Scientist: The target is a peptidoglycan binding-like domain-containing protein from Streptomyces.

Target sequence: MNMRRHLALASATAVLGGGLAIAPAASAGAVTAPADAPAKEYSCSKIWYSGTALTVRGHTGKRVIEVQCLLKLSQQTGKFWKNHGYKVDGIFGPNTERAVKYHQSKAHILVDGKVGKQTWKTLRTYKY

Starting minibinder: MSEIEFLIEFLRENGYEELAKFVEEKYRKEGMSLSILLMFVKEENKEIYREFMRELRKFRRRR

Predicted structure:
């Protein structure tokens, strides 16, 4: 999903009562900052994905984390990543897609926001 | 000796076997560039990254 995480959200729309504030603003309660420890910003030195599986908006998991780490740590895209406040969260959302497009533009390859074999190669072979 | 080989040996000699193995596999399997490999090292341990960068500058001057 998964974009289908939205669909878990759809249950929320139907669940006025059951949703009981499923979104308890409590989670957003101003102090979510400490609870943001679960924000799941992954350590890039611990992610070991060496494959080239197609990775696109809506995907989650190790390959997404690897894409995000490569974007965050690249000299070409890292400032863009940091300046926009993006996080390595393992979720290929609109932010990650935008960063991939930025990379593709800098690498002078097709700018489609999708990480196929060509984009994997350029993400991994940046000049220092 | 290549700069990536120099990095791997440096990490090994300083007791960072797991990180050295990580770097070696990323390089060998995916051809990851030195600059990106260094950012992974820096993410793991800023002090060893700084030490290596000092050694790398010496290595480059001697070439």

Every structure and outcome here is computed, with each effect judged by comparing predicted interfaces, and nothing is measured.

What does the replacement Arg60→Thr do in the binder's fourth helix?

Colleague: The starting design has no reliable placement on the target, so Arg60 has no known partners. Predicted binding is about the same with threonine. The placement stays uncertain, and the start remains the baseline.

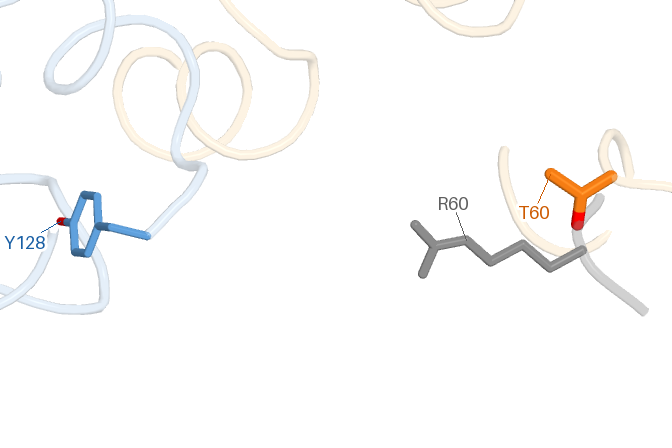
Arg60→Thr near target Tyr128, with the old side chain gray, the new one orange and target residues blue. The close-ups each come from a single predicted structure, whose polar contacts are dashed; the text counts only contacts that most of the models share.

Scientist: And Lys29→Ser, in the second helix?

Colleague: Lys29 has no assignable contacts either. The prediction hardly moves, and the binder still finds no definite position, so lysine stays.

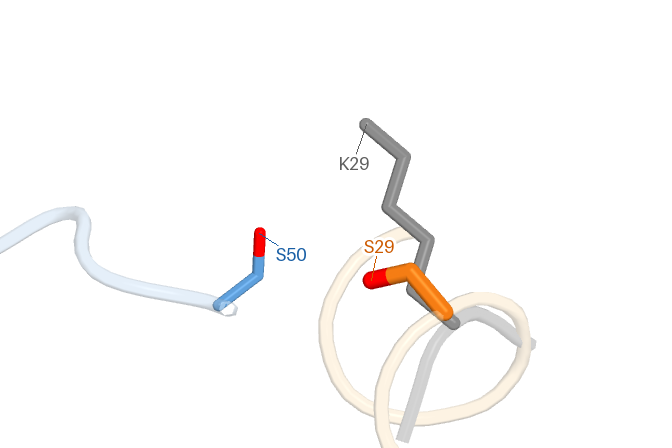
Lys29→Ser with target Ser50.

Scientist: What about Lys26→Ile, in the same helix?

Colleague: Again the old residue's partners are unknown. This variant is predicted to bind worse and is dropped. It trades a flexible, charged side chain for a branched hydrophobic one, but without a dependable pose, contacts cannot explain the loss.

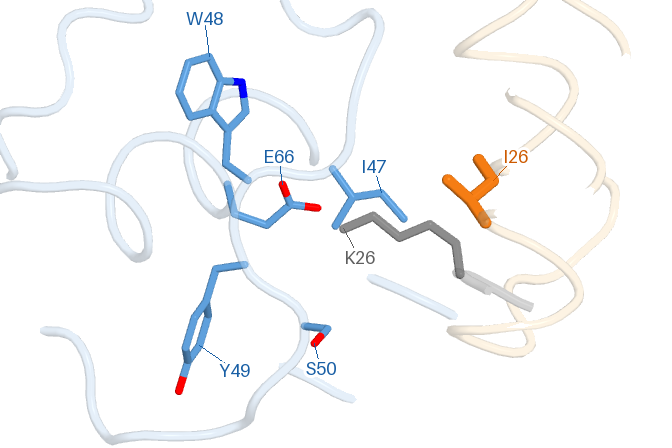
Lys26→Ile with target Ile47, Trp48, Tyr49, Ser50 and Glu66.

Scientist: How does Glu43→Leu fare in the third helix?

Colleague: Glu43 cannot be placed against the target yet. With leucine, the design is predicted to bind worse, so glutamate stays. The charge may matter, though neither model is certain enough to show how.

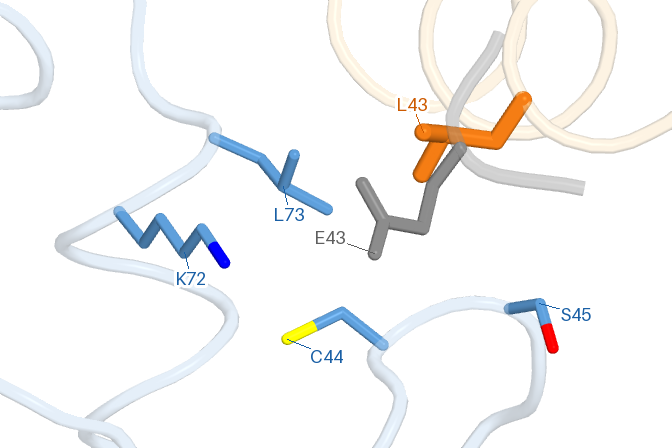
Glu43→Leu with target Cys44, Ser45, Lys72 and Leu73.

Scientist: Does Glu18→Gln, in the second helix, change anything?

Colleague: Glu18 has no established partner, and predicted binding is essentially unchanged. Removing the charge while keeping the shape leaves the pose unresolved, and the baseline stands.

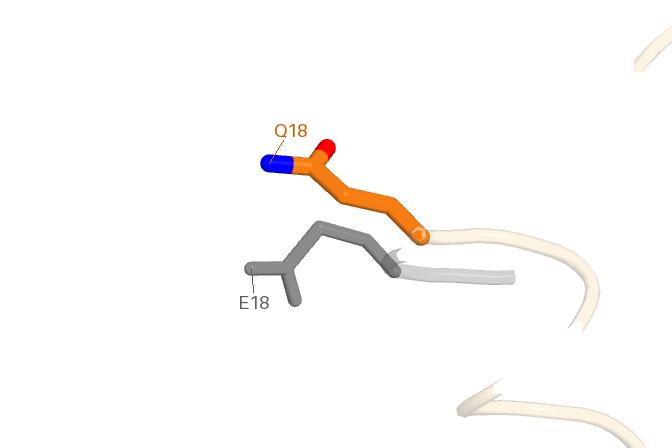
Glu18→Gln, with no target residue close enough to draw.

Scientist: What about Glu30→Ser, further along that helix?

Colleague: Glu30's contacts are likewise undefined. This variant is predicted to bind better and becomes the baseline. The binder now takes a credible position, with Ser30 resting against target Arg124. Glutamate might seem the natural partner for arginine, but a small, neutral side chain perhaps lets the helix approach more closely.

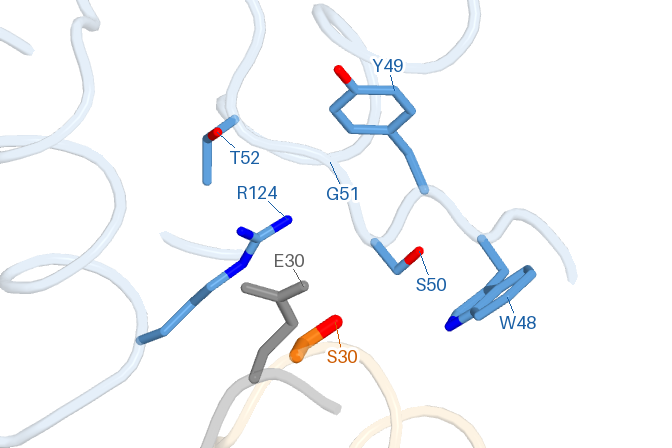
Glu30→Ser with target Trp48, Tyr49, Ser50, Gly51, Thr52 and Arg124.

Scientist: In that baseline, Phe22 of the second helix lies against target Ser45. What does Phe22→Leu do?

Colleague: Leucine is predicted to bind better, and it is carried forward. It keeps the contact with Ser45 and adds target Trp48. It is still hydrophobic but less bulky, so it probably fits this target loop more comfortably than a rigid ring.

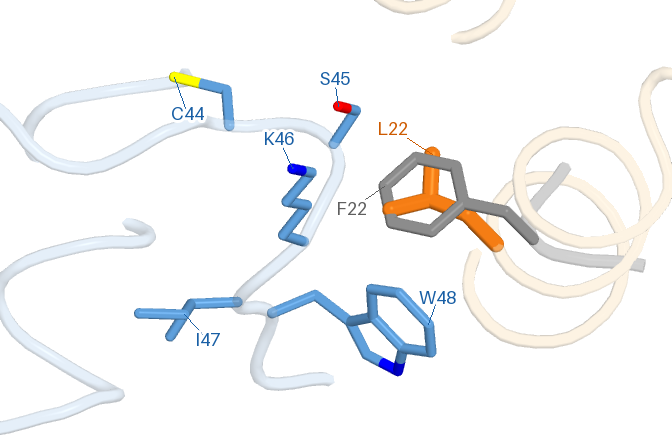
Phe22→Leu with target Cys44, Ser45, Lys46, Ile47 and Trp48.

Scientist: Met39, in the third helix, just brushes target Leu73 and Gln75. How about Met39→Lys?

Colleague: The variant is predicted to bind worse, so methionine stays. Lys39 does pack against Leu73, and binder Met32 gains contact with target Leu70. A likely cost is bringing a charge next to a hydrophobic surface, which the added contact may not repay.

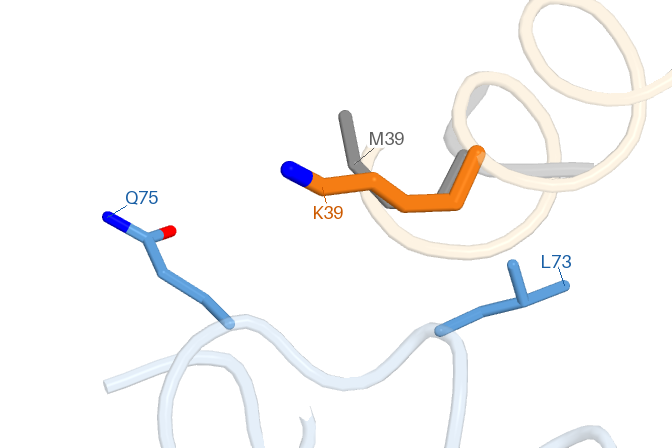
Met39→Lys with target Leu73 and Gln75.

Scientist: Ser35, in the same helix, makes no consistent contact with the target. What happens with Ser35→Tyr?

Colleague: Tyrosine is predicted to bind worse and is left out. It only grazes target Leu73, Ser74 and Gln75, suggesting that the ring adds bulk at the edge of the interface without finding a pocket.

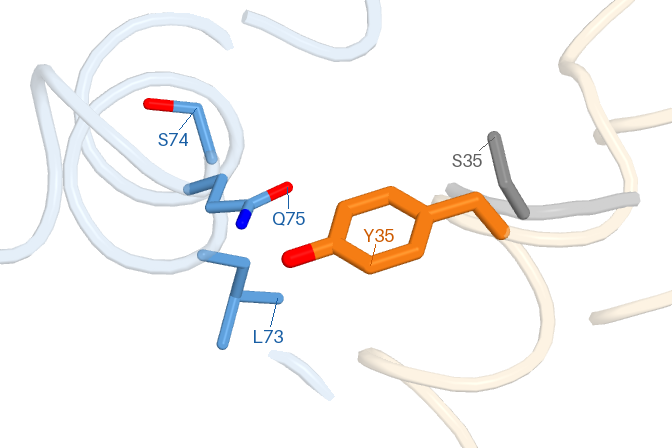
Ser35→Tyr with target Leu73, Ser74 and Gln75.

Scientist: Leu22 sits against target Ser45 and Trp48. What does Leu22→Ser give?

Colleague: A design predicted to bind far worse, so leucine is retained. The binder loses its defined placement altogether. Together with the phenylalanine result, this suggests the position needs a medium-sized hydrophobic group, and serine is too short and polar to cover the tryptophan.

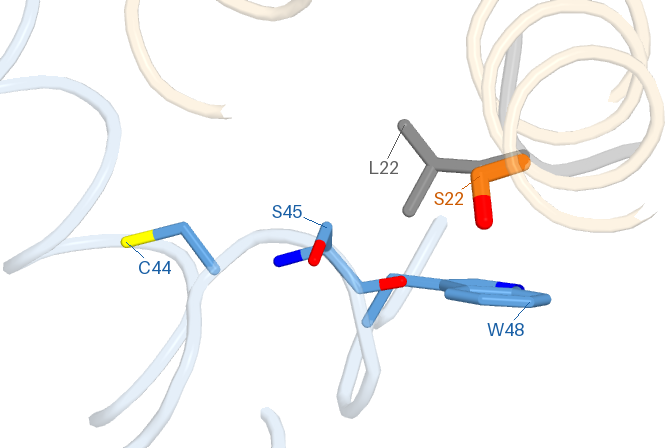
Leu22→Ser, laid onto the earlier design's pose, with target Cys44, Ser45 and Trp48.

Scientist: Met32, in the loop between the second and third helices, leans on target Arg124. And Met32→Leu?

Colleague: It is predicted to bind far worse, and the baseline is unchanged. No trustworthy pose remains. The two residues are similarly hydrophobic, so shape is the likelier cause: methionine's slender, flexible chain may fit where a branched one cannot.

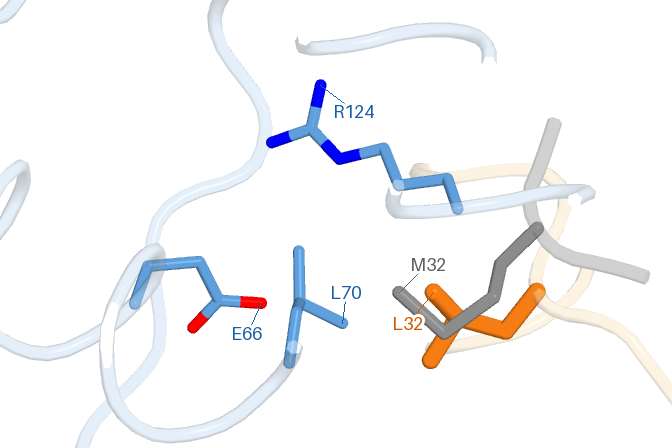
Met32→Leu with target Glu66, Leu70 and Arg124.

Scientist: Back at Met39, with its light touch on target Leu73 and Gln75, what about Met39→Ile?

Colleague: Methionine stays, because isoleucine is predicted to bind far worse. The placement becomes uncertain. Hydrophobicity alone seems insufficient, and branching next to the backbone may disturb the helix or its fit. Lysine, unbranched like methionine, costs less.

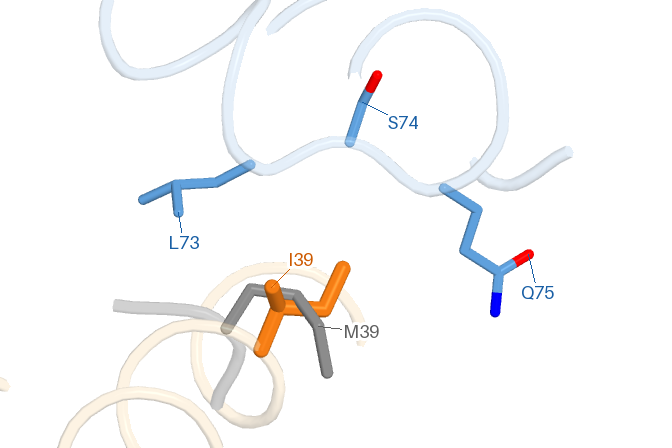
Met39→Ile with target Leu73, Ser74 and Gln75.

Scientist: Lys29 now skims target Ser50. What does Lys29→Ser do on this baseline?

Colleague: Here it is predicted to bind worse and is not kept. Serine skims Ser50 too, so the contacts don't explain the difference. A replacement that is neutral in an unplaced binder can evidently matter in a later one.

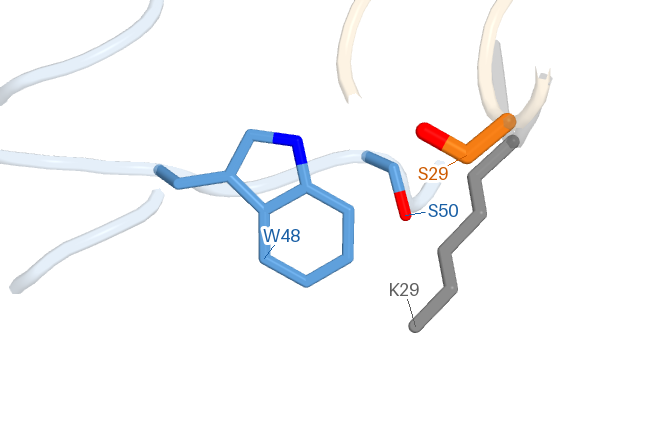
Lys29→Ser with target Trp48 and Ser50.

Scientist: Binder Glu44, in the third helix, packs against target Ser45 and hydrogen-bonds to it. How does Glu44→Asn compare?

Colleague: Asparagine is predicted to bind worse, so glutamate remains. The packing survives and binder Ser33 picks up target Thr125, but the hydrogen bond disappears. The shorter, neutral side chain probably reaches and accepts that bond less well.

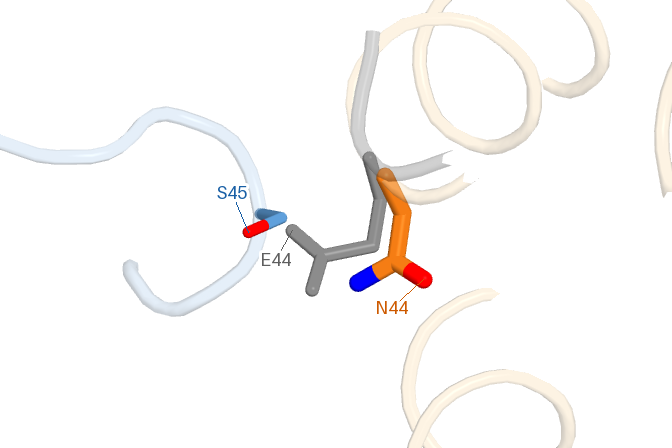
Glu44→Asn with target Ser45.

Scientist: Ile36, in the third helix, makes glancing contact with target Leu70, Leu123 and Arg124. What about Ile36→Met?

Colleague: This variant is predicted to bind far better and becomes the baseline. Met36 packs against target Leu70, Leu73 and Ser74, and binder Ser33 gains a hydrogen bond to the backbone of target Arg124. The longer, flexible chain probably settles onto the leucines in a way isoleucine cannot, helping seat the nearby binder loop.

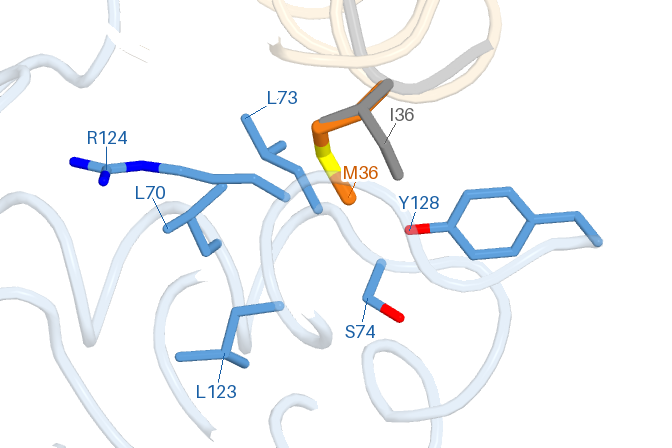
Ile36→Met with target Leu70, Leu73, Ser74, Leu123, Arg124 and Tyr128.

Scientist: A helical turn away, Phe40 covers target Cys44, Cys69, Leu70 and Leu73. What does Phe40→Ile do?

Colleague: It is predicted to bind far worse and is discarded. Isoleucine loses that whole set of contacts and lies against target Ser45 instead. It seems to lack the reach and broad face needed to span this hydrophobic patch.

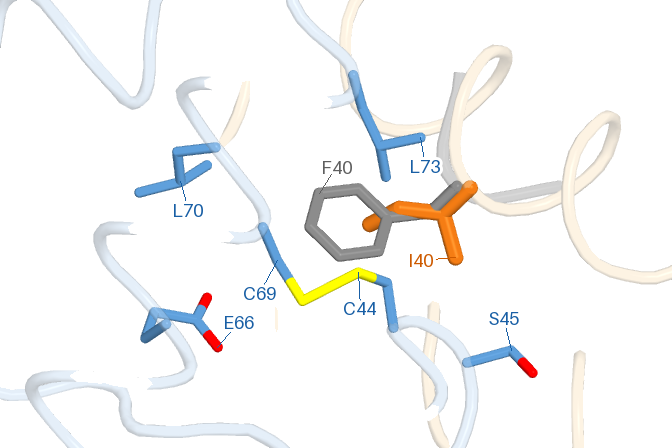
Phe40→Ile with target Cys44, Ser45, Glu66, Cys69, Leu70 and Leu73.

Scientist: And Phe40→Thr, against those same cysteines and leucines?

Colleague: Threonine is also predicted to bind far worse, leaving phenylalanine in place. It scarcely reaches target Leu73, and binder Ser33 loses its hydrogen bond to the backbone of target Arg124. Both smaller residues, polar or not, appear to leave the patch underfilled.

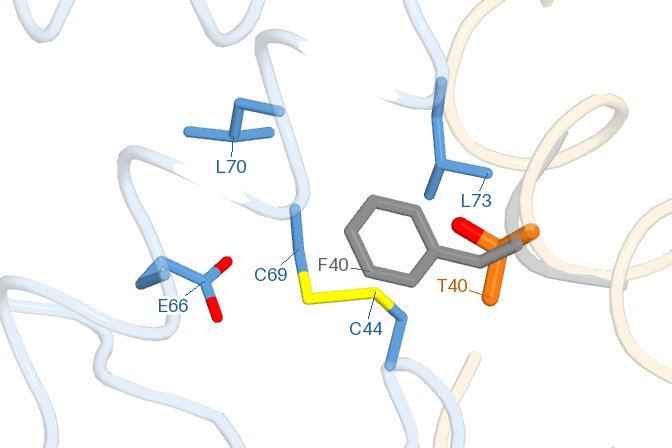
Phe40→Thr with target Cys44, Glu66, Cys69, Leu70 and Leu73.

Scientist: Met32 now lightly touches target Glu66, Leu70 and Arg124. How does Met32→Phe fare?

Colleague: The design is predicted to bind worse, so Met32 stays. The ring packs against Leu70 and Arg124, while binder Lys29 and Met36 gain packing on target Ser50 and Arg124, respectively. Binder Ser30 trades its packing on Ser50 for a hydrogen bond to that residue's backbone, and binder Ser33 loses its bond to the Arg124 backbone. The ring probably shifts the loop; as with leucine, methionine's flexibility seems hard to replace.

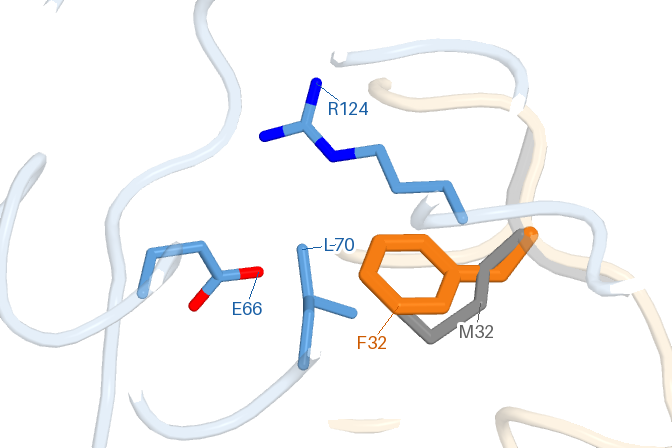
Met32→Phe with target Glu66, Leu70 and Arg124.

Scientist: Glu25, in the second helix, rests on target Trp48. What about Glu25→Ala?

Colleague: Predicted binding is about level, and the baseline keeps glutamate. Alanine still packs against Trp48, suggesting that this contact depends on the carbon nearest the backbone more than on the charge.

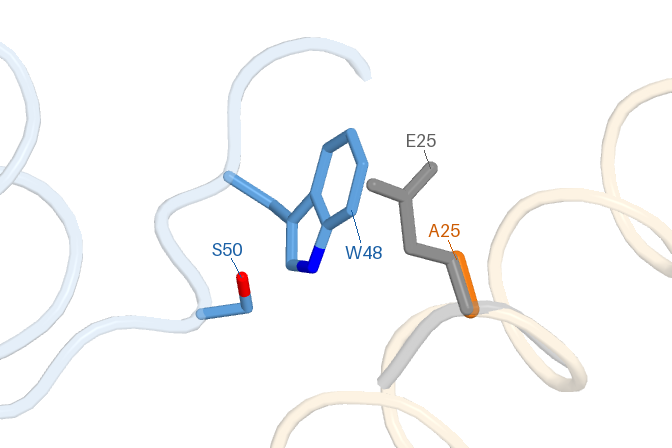
Glu25→Ala with target Trp48 and Ser50.

Scientist: Which design comes out best overall?

Colleague: The one carrying Phe22→Leu/Glu30→Ser/Ile36→Met. It is predicted to bind far better than the start, and its modelled interface is confident.

Final sequence: MSEIEFLIEFLRENGYEELAKLVEEKYRKSGMSLSMLLMFVKEENKEIYREFMRELRKFRRRR

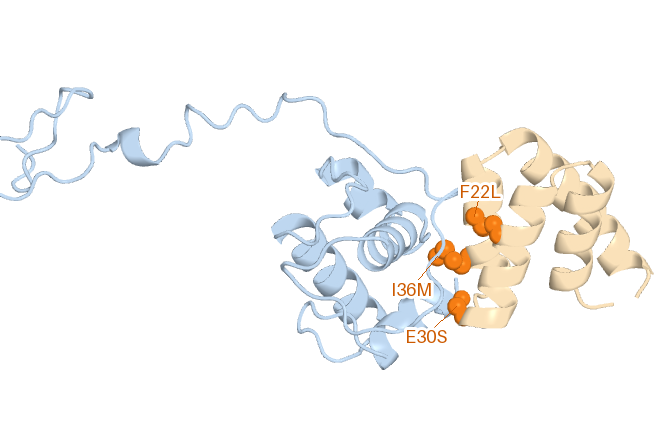
The whole final complex, with the target pale blue, the binder pale orange and side chains that differ from the start as orange spheres.

Scientist: So what does this target want from a binder?

Colleague: The predictions favor a hydrophobic center on the binder's third helix. A large aromatic Phe40 covers target Cys44, Cys69, Leu70 and Leu73, flanked by flexible methionines: Met36 on target Leu70, Leu73 and Ser74, and Met39 on Leu73. On the second helix, they favor a medium-sized hydrophobic Leu22 against target Ser45 and Trp48, and a small Ser30 beside target Ser50 and Arg124. Position 25 also touches Trp48 but accepts alanine.

Polar contacts surround that center. In the final model, binder Lys26 forms a salt bridge with target Glu66, and binder Glu43 forms one with target Lys72, which may explain why hydrophobic replacements at both positions fare worse. Binder Glu44 hydrogen-bonds to target Ser45, and the loop's Ser33 bonds to the backbone of target Arg124, with methionine preferred next door at 32.

The predictions argue against shrinking Phe40, shortening Lys29 or Glu44, and putting serine at 22, tyrosine at 35, lysine at 39 or phenylalanine at 32. They especially disfavor leucine at 32 and isoleucine at 36 or 39, where an unbranched side chain appears to fit best.